# Mutating a minibinder against a bacterial deaminase-reductase domain protein

The target was a bacterial bifunctional deaminase-reductase C-terminal domain-containing protein.

Target sequence: MKPYVICLMHSSLDGRTHPSRWRPKGAGTDWFEKIHDELGGDAWVIGRITGSEFAKGKPYPATSSETFPRQNWFARRDAKTYGVVLDAQGKIGWGRSDIGGDPIVVVLTEGVPDSHLAGLRGEGVSYIFAGKSEIDLALALDILNRELGVKRLLVEGGGVANGAFLRAGLIDEFNLILSPAVDGASGAPFVFSSTEADSDKRAPLAAMTLEGVRELGSGVLLLRYLIKNDPQAVGK

Starting binder sequence: SRERERRIEELLRRFKELVEEVKIADEDELKEIYKEKKKVVDELNEVLGDSDKEAQKIADKLRFIFLYYFQPFLHSPKFRKFKQ

Backbone model:
């Protein structure tokens, strides 16, 4: 089974996500945290670069020649919310087992060295394997649902991570906090982005249905869309 | 100790200020704000122990908010070169 996947983003009117460039400055108050809390979720997902900003440790050196099977390993199974971190190559040395009280679950590929798994186990950081050389997001979501009971998962950027979920046909709902501001620059980051390798691929969307519009104050809107994906269009 | 607890409160207060600064920062101010945030976070990581769970949660929440506003720059090639 797959969790219900909610993408939540905050953007300017022209769909850009770098508030330091927006004009007028200070347009729209900070609603992201409030809407995040309202949506509720059993998990939230961040990528390696964002995840590394929470780490307290250093990369795990080998301290033994212990080996581990390429099987999912869970230090914690009883949390209300999990922090899921995409770290395909096993680059983050955590120095901690939770972020904000939410236990960490690392999504790895099978090529990660045993010394990294030893480090994760030693610090009580759960891990799952989803893919041989690249992360298979659909597999990761299935594992989180089946093994940890994750039913509602929040994807909150950046644009490349959002884009990966979008192109995989995995997003069920899009929530956009829309501020009365404009970036206007070529090259400014977007709500959904691609890598060079994926730049010609289309979003595999069969339908987007407006579910709601809320005025949050000071010209800020919350737009909620339900997504129907087209599985036949994935990868195209 | 009481001195340690006061230091934690001062660091969290400064971090809250940096969070407010990043919300309204112009792009050319972001590098200096990040440098100062890094100093605060590094010191918090040294000072916070197992008995400081509530302070750790506050610091994590502040870091989430900071990164929300900083995240597009965090992923840019310019920032990665700067951070090196």
């Amino acid at each position: 089974m797959k969790p219900y996947v909610i993408c939540l983003m905050h953007s300017s009117l022209d769909g850009r996500t770098h508030p330091s460039r927006w004009r007028p400055k200070g347009a729209g108050t900070d609603w992201f945290e409030k809407i995040h809390d309202e949506l509720g979720g059993d998990a939230w997902v961040i990528g390696r670069i964002t995840g590394s900003e929470f780490a307290k440790g250093k990369p795990y050196p080998a301290t033994s020649s212990e080996t581990f099977p390429r099987q999912n390993w869970f230090a914690r199974r009883d949390a209300k919310t999990y922090g899921v971190v995409l770290d395909a190559q096993g680059k983050i040395g955590w120095g901690r087992s939770d972020i904000g009280g939410d236990p960490i679950v690392v999504v790895l590929t099978e090529g990660v060295p045993d010394s990294h798994l030893a480090g994760l186990r030693g610090e009580g950081v759960s891990y799952i394997f989803a893919g041989k050389s690249e992360i298979d997001l659909a597999l990761a979501l299935d594992i989180l649902n089946r093994e940890l009971g994750v039913k509602r998962l929040l994807v909150e950027g950046g644009g490349v991570a959002n884009g990966a979920f979008l192109r995989a046909g995995l997003i069920d709902e899009f929530n956009l906090i829309l501020s009365p501001a404009v970036d206007g620059a070529s090259g400014a980051p977007f709500v959904f982005s691609s890598t060079e390798a994926d730049s010609d691929k289309r979003a595999p969307l069969a339908a987007m249905t407006l579910e709601g519009v809320r005025e949050l104050g000071s010209g800020v809107l919350l737009l909620r869309y339900l997504i129907k994906n087209d599985p036949q269009a994935v990868g195209k | 100790s009481r001195e340690r607890e006061r230091r934690i409160e001062e660091l969290l207060r400064r971090f809250k200020e940096l969070v407010e600064e990043v919300k309204i920062a112009d792009e050319d101010e972001l590098k200096e704000i990040y440098k100062e945030k890094k100093k605060v976070v590094d010191e918090l990581n040294e000072v916070l122990g197992d008995s400081d769970k509530e302070a750790q949660k506050i610091a994590d929440k502040l870091r989430f908010i900071f990164l929300y506003y900083f995240q597009p720059f965090l992923h840019s090639p310019k920032f990665r070169k700067f951070k090196q």

All structures and binding outcomes here were computed rather than measured.

1. Evaluated K78→F/K83→L. Predicted verdict: a loss against the starting sequence. In binder helix 4, position 78 had no steady target contact with either side chain, but leucine removed the salt bridge from K83 to target E53. That lost charge pair was the likelier cause.

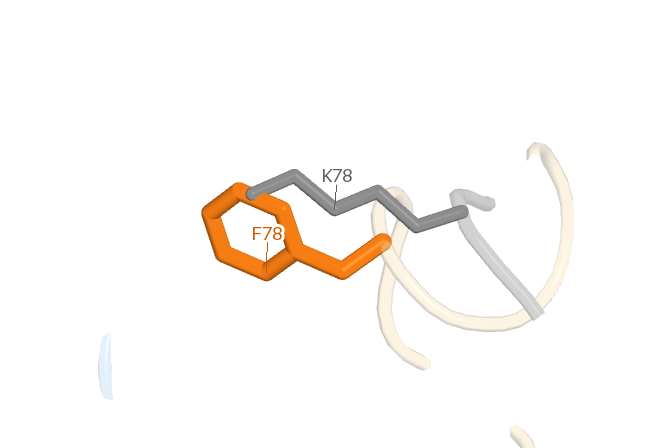
Binder K78→F, old side chain gray and new orange, with no target residue (blue in close-ups) near enough to draw. Throughout, dashed lines are the polar contacts of just the one model drawn; the text follows the consensus of the predictions, so the two can differ.

2. The D60→I/P72→S/H75→N mutant's predicted grip was looser than the parent sequence's. In binder helix 3, I60 still lay against target I99 and G100 but lost aspartate's salt bridge to R96 and hydrogen bond to the G100 backbone. Binder S72 gained hydrogen bonding to target T17, while N75 only grazed target I49, where histidine had packed. The new bonding apparently could not offset the losses.

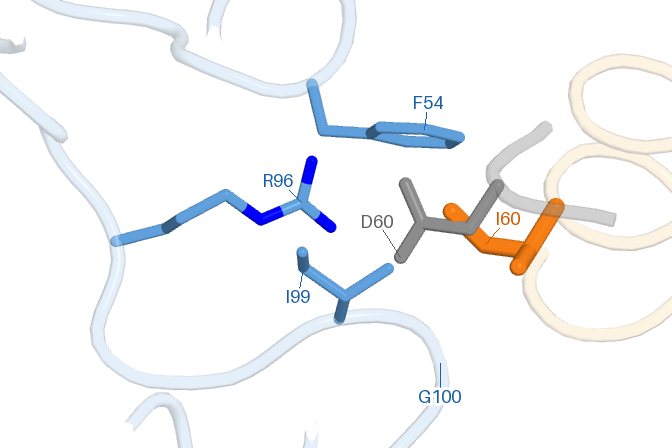
Binder D60→I with target F54, R96, I99 and G100.

3. Where L67→K/L74→F was made, predicted affinity fell sharply. These helix 3 leucines had packed against target E53 and F54, and I49 and E53, respectively. The mutant could not be placed reliably, so a poor fit of charge or bulk was only a guess.

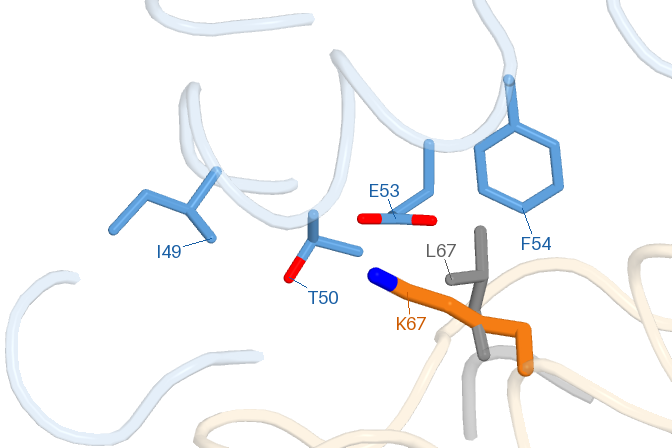
Binder L67→K with target I49, T50, E53 and F54.

4. The F64→S/Q71→H/P72→H mutant was modelled as a worse binder than the parent sequence. Binder F64 had rested against target W44 and F54, whereas serine hardly reached F54. Binder H71 traded hydrogen bonds with target T50 and G157 for the G158 backbone, and binder H72 bonded to target H18 and S20. Lost aromatic packing plausibly outweighed these new bonds.

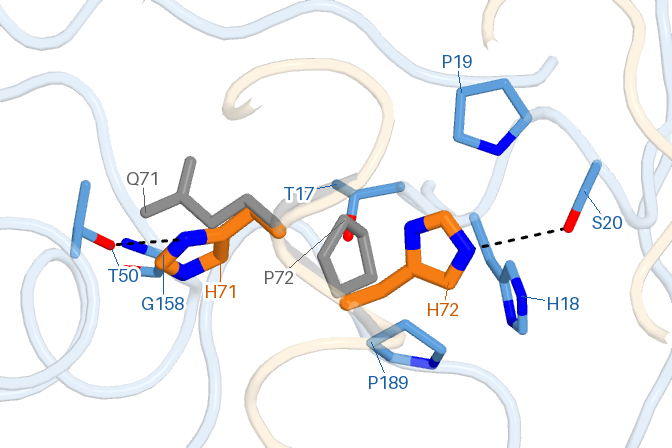
Binder Q71→H/P72→H with target T17, H18, S20, T50, G158 and P189.

5. With E27→Q/D60→N in place, the binder was predicted to bind far more loosely. Binder E27, in helix 2, had paired with target R21, and binder D60 with target R96. Neutral amides cannot form salt bridges, which suggested that charge mattered, though no dependable pose emerged.

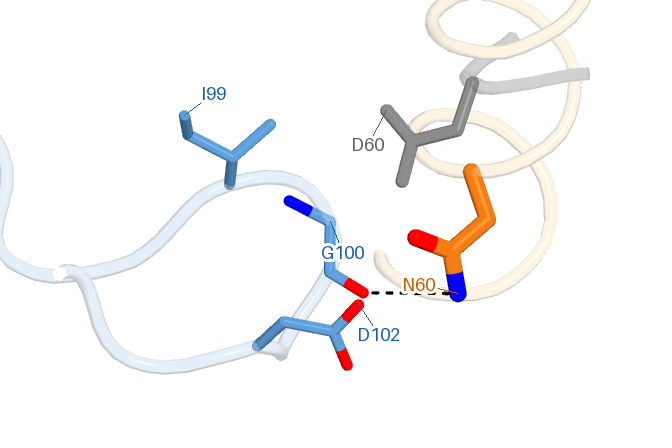
Binder D60→N, the old binder laid onto the new pose, with target I99, G100 and D102.

6. The computed binding change for L67→R/Y68→F/P72→R was a decrease. Binder R67 met target T50 instead of E53 and F54. Binder F68 kept its packing on target H10 and F32 but lost hydrogen bonding to H10. Binder R72 retained target H18 while losing T17 and P189. The long, charged arginines may have fitted poorly.

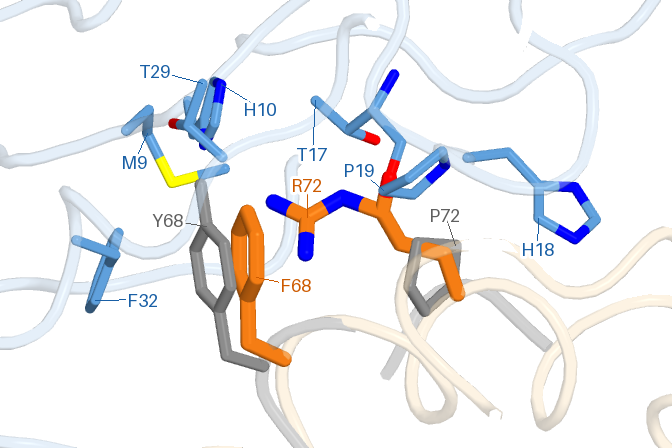
Binder Y68→F/P72→R with target M9, H10, T17, H18 and F32.

7. Evaluated E27→K/Y69→I/L74→I. Predicted verdict: a large loss. Lysine reversed the charge facing target R21, while the isoleucines replaced side chains that had packed against target P19, I49 and E53. Repulsion was plausible, but the pose was too uncertain to show it.

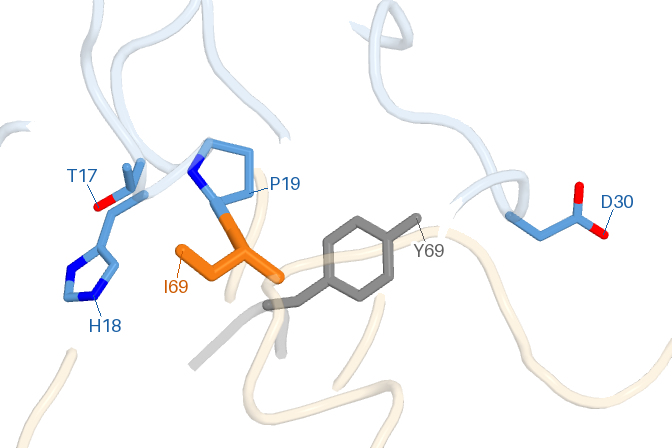
Binder Y69→I with target T17, H18, P19 and D30.

8. The A25→G/E27→L/L30→E mutant's modelled grip was much looser than the parent sequence's. Binder A25, in a loop, had only brushed the target. The helix 2 mutations removed the acid paired with target R21 and put a charge where leucine had met target S20. Without a trustworthy pose, the cause stayed open.

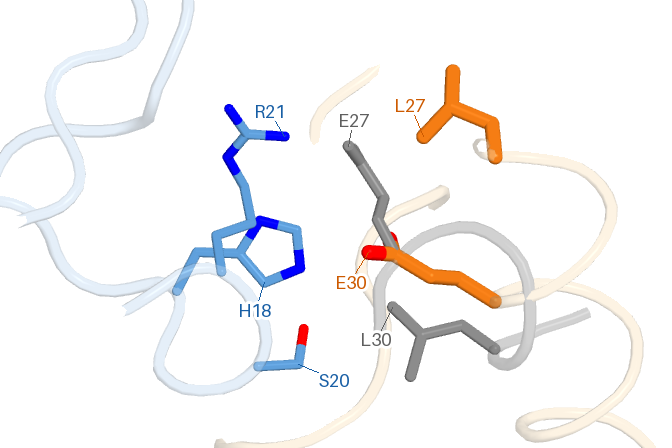
Binder E27→L/L30→E with target H18, S20 and R21.

9. Where K61→R/R63→I/Y68→F was made, predicted affinity climbed, and this mutant replaced the start as the parent sequence. Binder R61 formed a salt bridge with target D37 instead of E33. Binder I63 gave up hydrogen bonds to the target backbone but still packed against F54, and removed a positive charge near target R96. Binder F68 lost hydrogen bonding to target H10 and added packing against M9. Less repulsion and a better nonpolar fit may have helped, though no mutation was isolated, and Y68→F had also appeared in mutant 6.

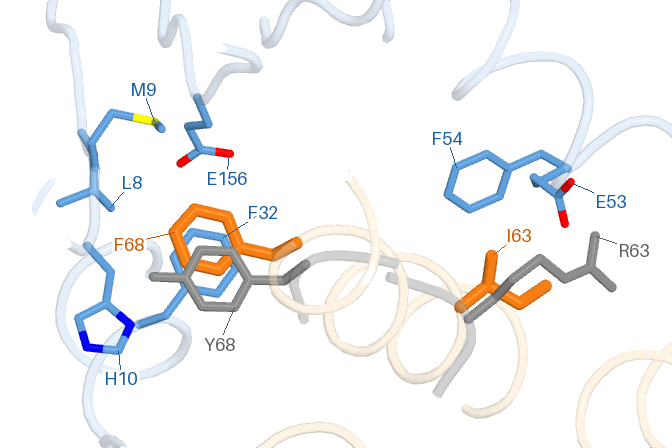
Binder R63→I/Y68→F with target M9, H10, F32, E53 and F54.

10. The K37→H/I65→R/P72→Y mutant was a worse predicted binder than the new parent sequence. In binder helix 2, H37 lost lysine's salt bridge to target E53. Binder R65 gained a bridge to target E33, and Y72 exchanged target T17 for A188, but binder F64 came away from target F32 and H36. The losses seemed to dominate.

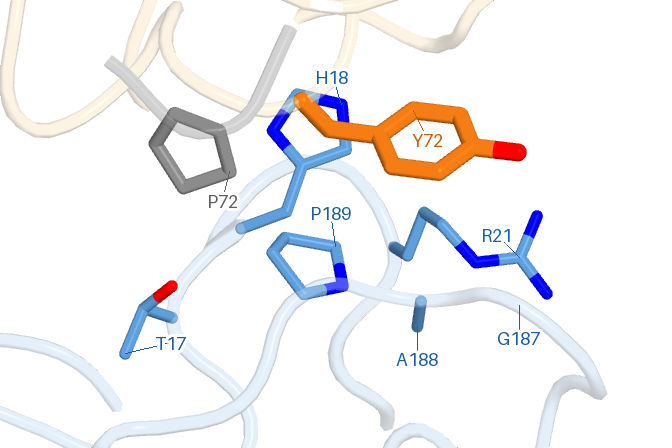
Binder P72→Y with target T17, H18, A188 and P189.

11. Once F64→N/Q71→T was introduced, the binder was expected to bind more loosely. Binder N64 lost phenylalanine's packing against target F32, H36 and F54, and T71 lost glutamine's hydrogen bond to target T50. As in mutant 4, a small polar residue at binder position 64 probably left an aromatic pocket underfilled.

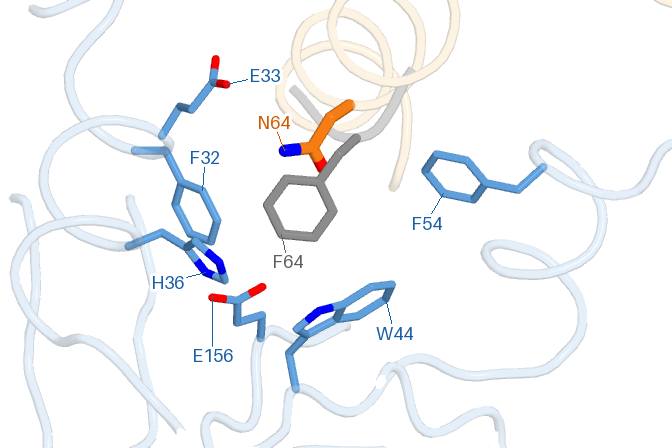
Binder F64→N with target F32, E33, H36, W44 and F54.

12. The computed binding change for F64→Y/R80→Q was an increase, and both mutations were carried forward. Binder Y64 kept the ring's contacts with target F32, H36 and F54, added W44 and E156, and hydrogen-bonded to E156. Position 80 in binder helix 4 went from no steady contact to grazing target I49. Tyrosine, offering both a ring and a hydrogen-bond donor, was the likelier contributor.

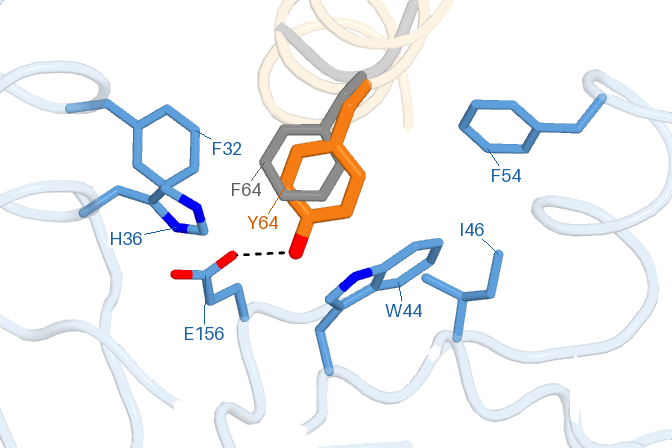
Binder F64→Y with target F32, H36, W44, F54 and E156.

13. Evaluated K35→I/Q71→N/P72→A. Predicted verdict: a gain, making this the parent sequence. Binder position 35, in helix 2, had no steady target contact before or after. Binder N71 lost hydrogen bonds to target T50 and G158, and A72 kept target H18 and P189 but not T17. Elsewhere, binder E27 gained a hydrogen bond to target H18, and binder Y69 packed against target T29. Contacts at the mutated positions did not explain the gain.

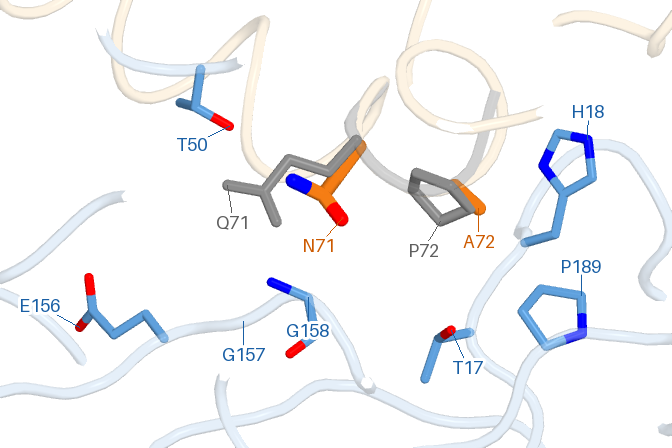
Binder Q71→N/P72→A with target T17, H18, T50, G158 and P189.

14. The Y34→S/L67→H/L74→F mutant's predicted grip was far looser than the parent sequence's. In binder helix 2, S34 lost tyrosine's hydrogen bond and packing with target E53. Binder H67 bonded to target T50 but left F54, and binder F74 lost leucine's contacts with target I49, T50 and E53. Loosening the packing along this target helix probably explained the drop.

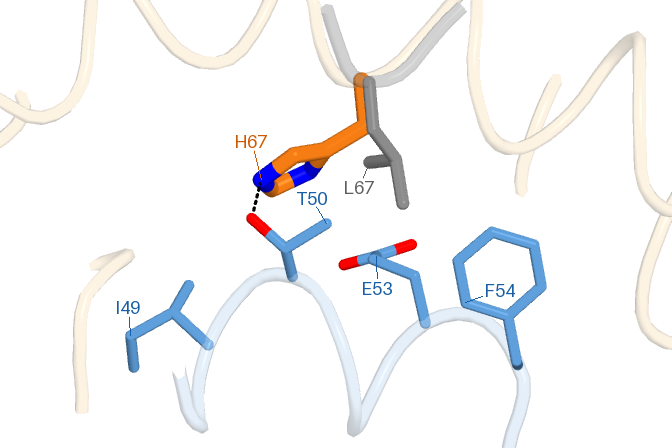
Binder L67→H with target I49, T50, E53 and F54.

15. Where K39→E/L48→I/F73→Y was made, predicted affinity was roughly preserved, and the parent sequence was kept. Binder positions 39 and 48 made no lasting target contact. Binder Y73 lay against target H18 as phenylalanine had, so its hydroxyl seemed to add little.

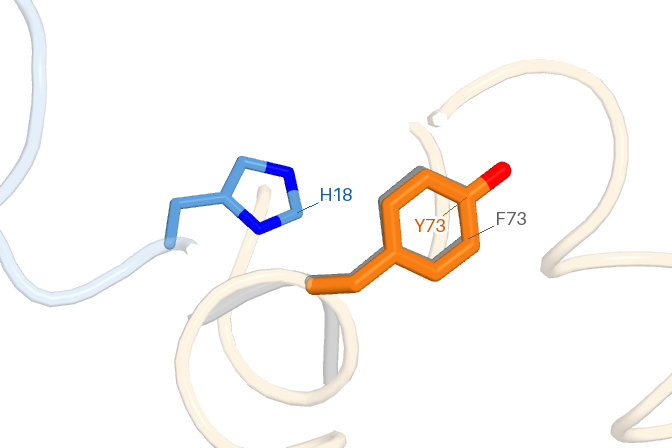
Binder F73→Y with target H18.

16. The E5→D/R13→K/S51→G mutant was modelled as about as good a binder as the parent sequence, which stayed in place. These positions, in binder helix 1 and a loop, made no steady target contact before or after, consistent with the neutral result.

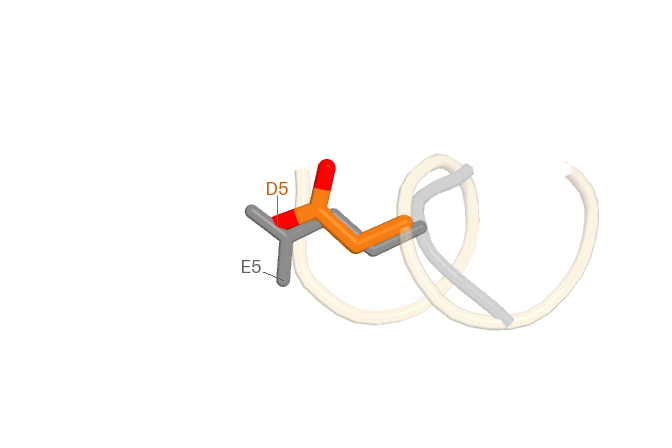
Binder E5→D, with no target residue near enough to draw.

17. With Y34→M/I65→A/F68→K in place, the binder was predicted to bind much more loosely. Binder M34 lost contact with target E53, and binder A65 with target E33. Binder K68 still met target F32 and bonded to the E156 backbone but left M9 and H10, while binder Y64 lost target H36 and W44. A charge in place of the ring may have disturbed the neighbouring aromatic packing.

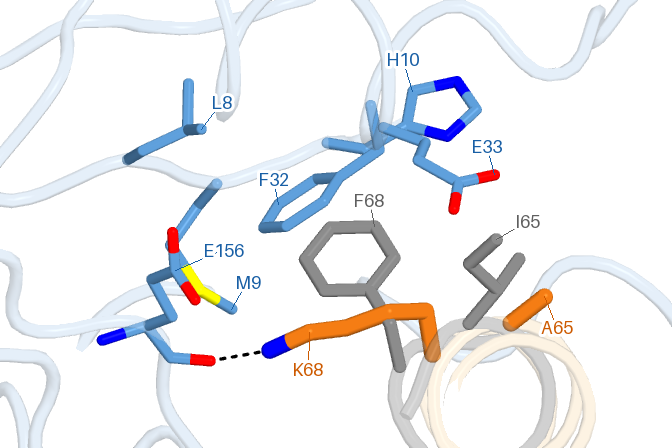
Binder I65→A/F68→K with target M9, H10, F32, E33 and E156.

The best design was mutant 13, predicted to bind far better than the start, with a confidently modelled interface. It carried K35→I/K61→R/R63→I/F64→Y/Y68→F/Q71→N/P72→A/R80→Q.

Final binder sequence: SRERERRIEELLRRFKELVEEVKIADEDELKEIYIEKKKVVDELNEVLGDSDKEAQKIADRLIYIFLFYFNAFLHSPKFQKFKQ

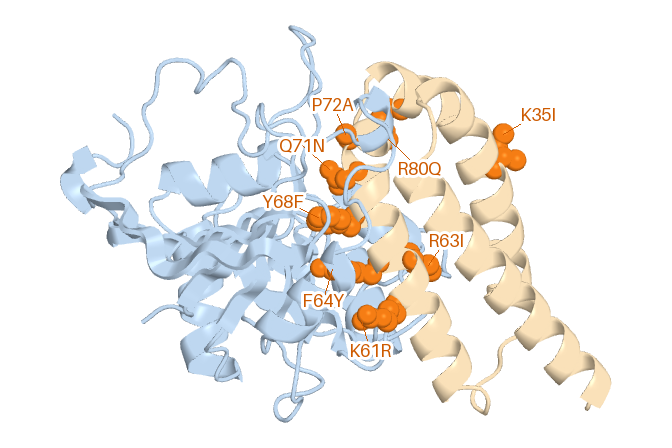
The final complex, target pale blue and binder pale orange, with side chains that differ from the start as orange spheres.

The predictions favored an interface carried by binder helix 3, although the grouped mutations made each preference an inference. They favored aromatic rings at binder positions 64 and 68: tyrosine among target F32, H36, W44 and F54, bonding to E156, and phenylalanine against target M9, H10 and F32. Binder I63, L67 and L74 supplied aliphatic packing along the target helix spanning I49 to F54, and a small alanine at binder position 72 suited target H18 and P189.

Around this core, the predictions favored the binder acids E27, near target H18 and R21, and D60, facing target R96. They also favored binder R61 opposite target D37, and binder Y34, K37 and K83 around target E53. Changes to avoid were removing those acids or the partners of target E53 and, on the binder, small polar residues at 64, positive charge at 67 or 68, bulky residues or serine at 72, and phenylalanine at 74.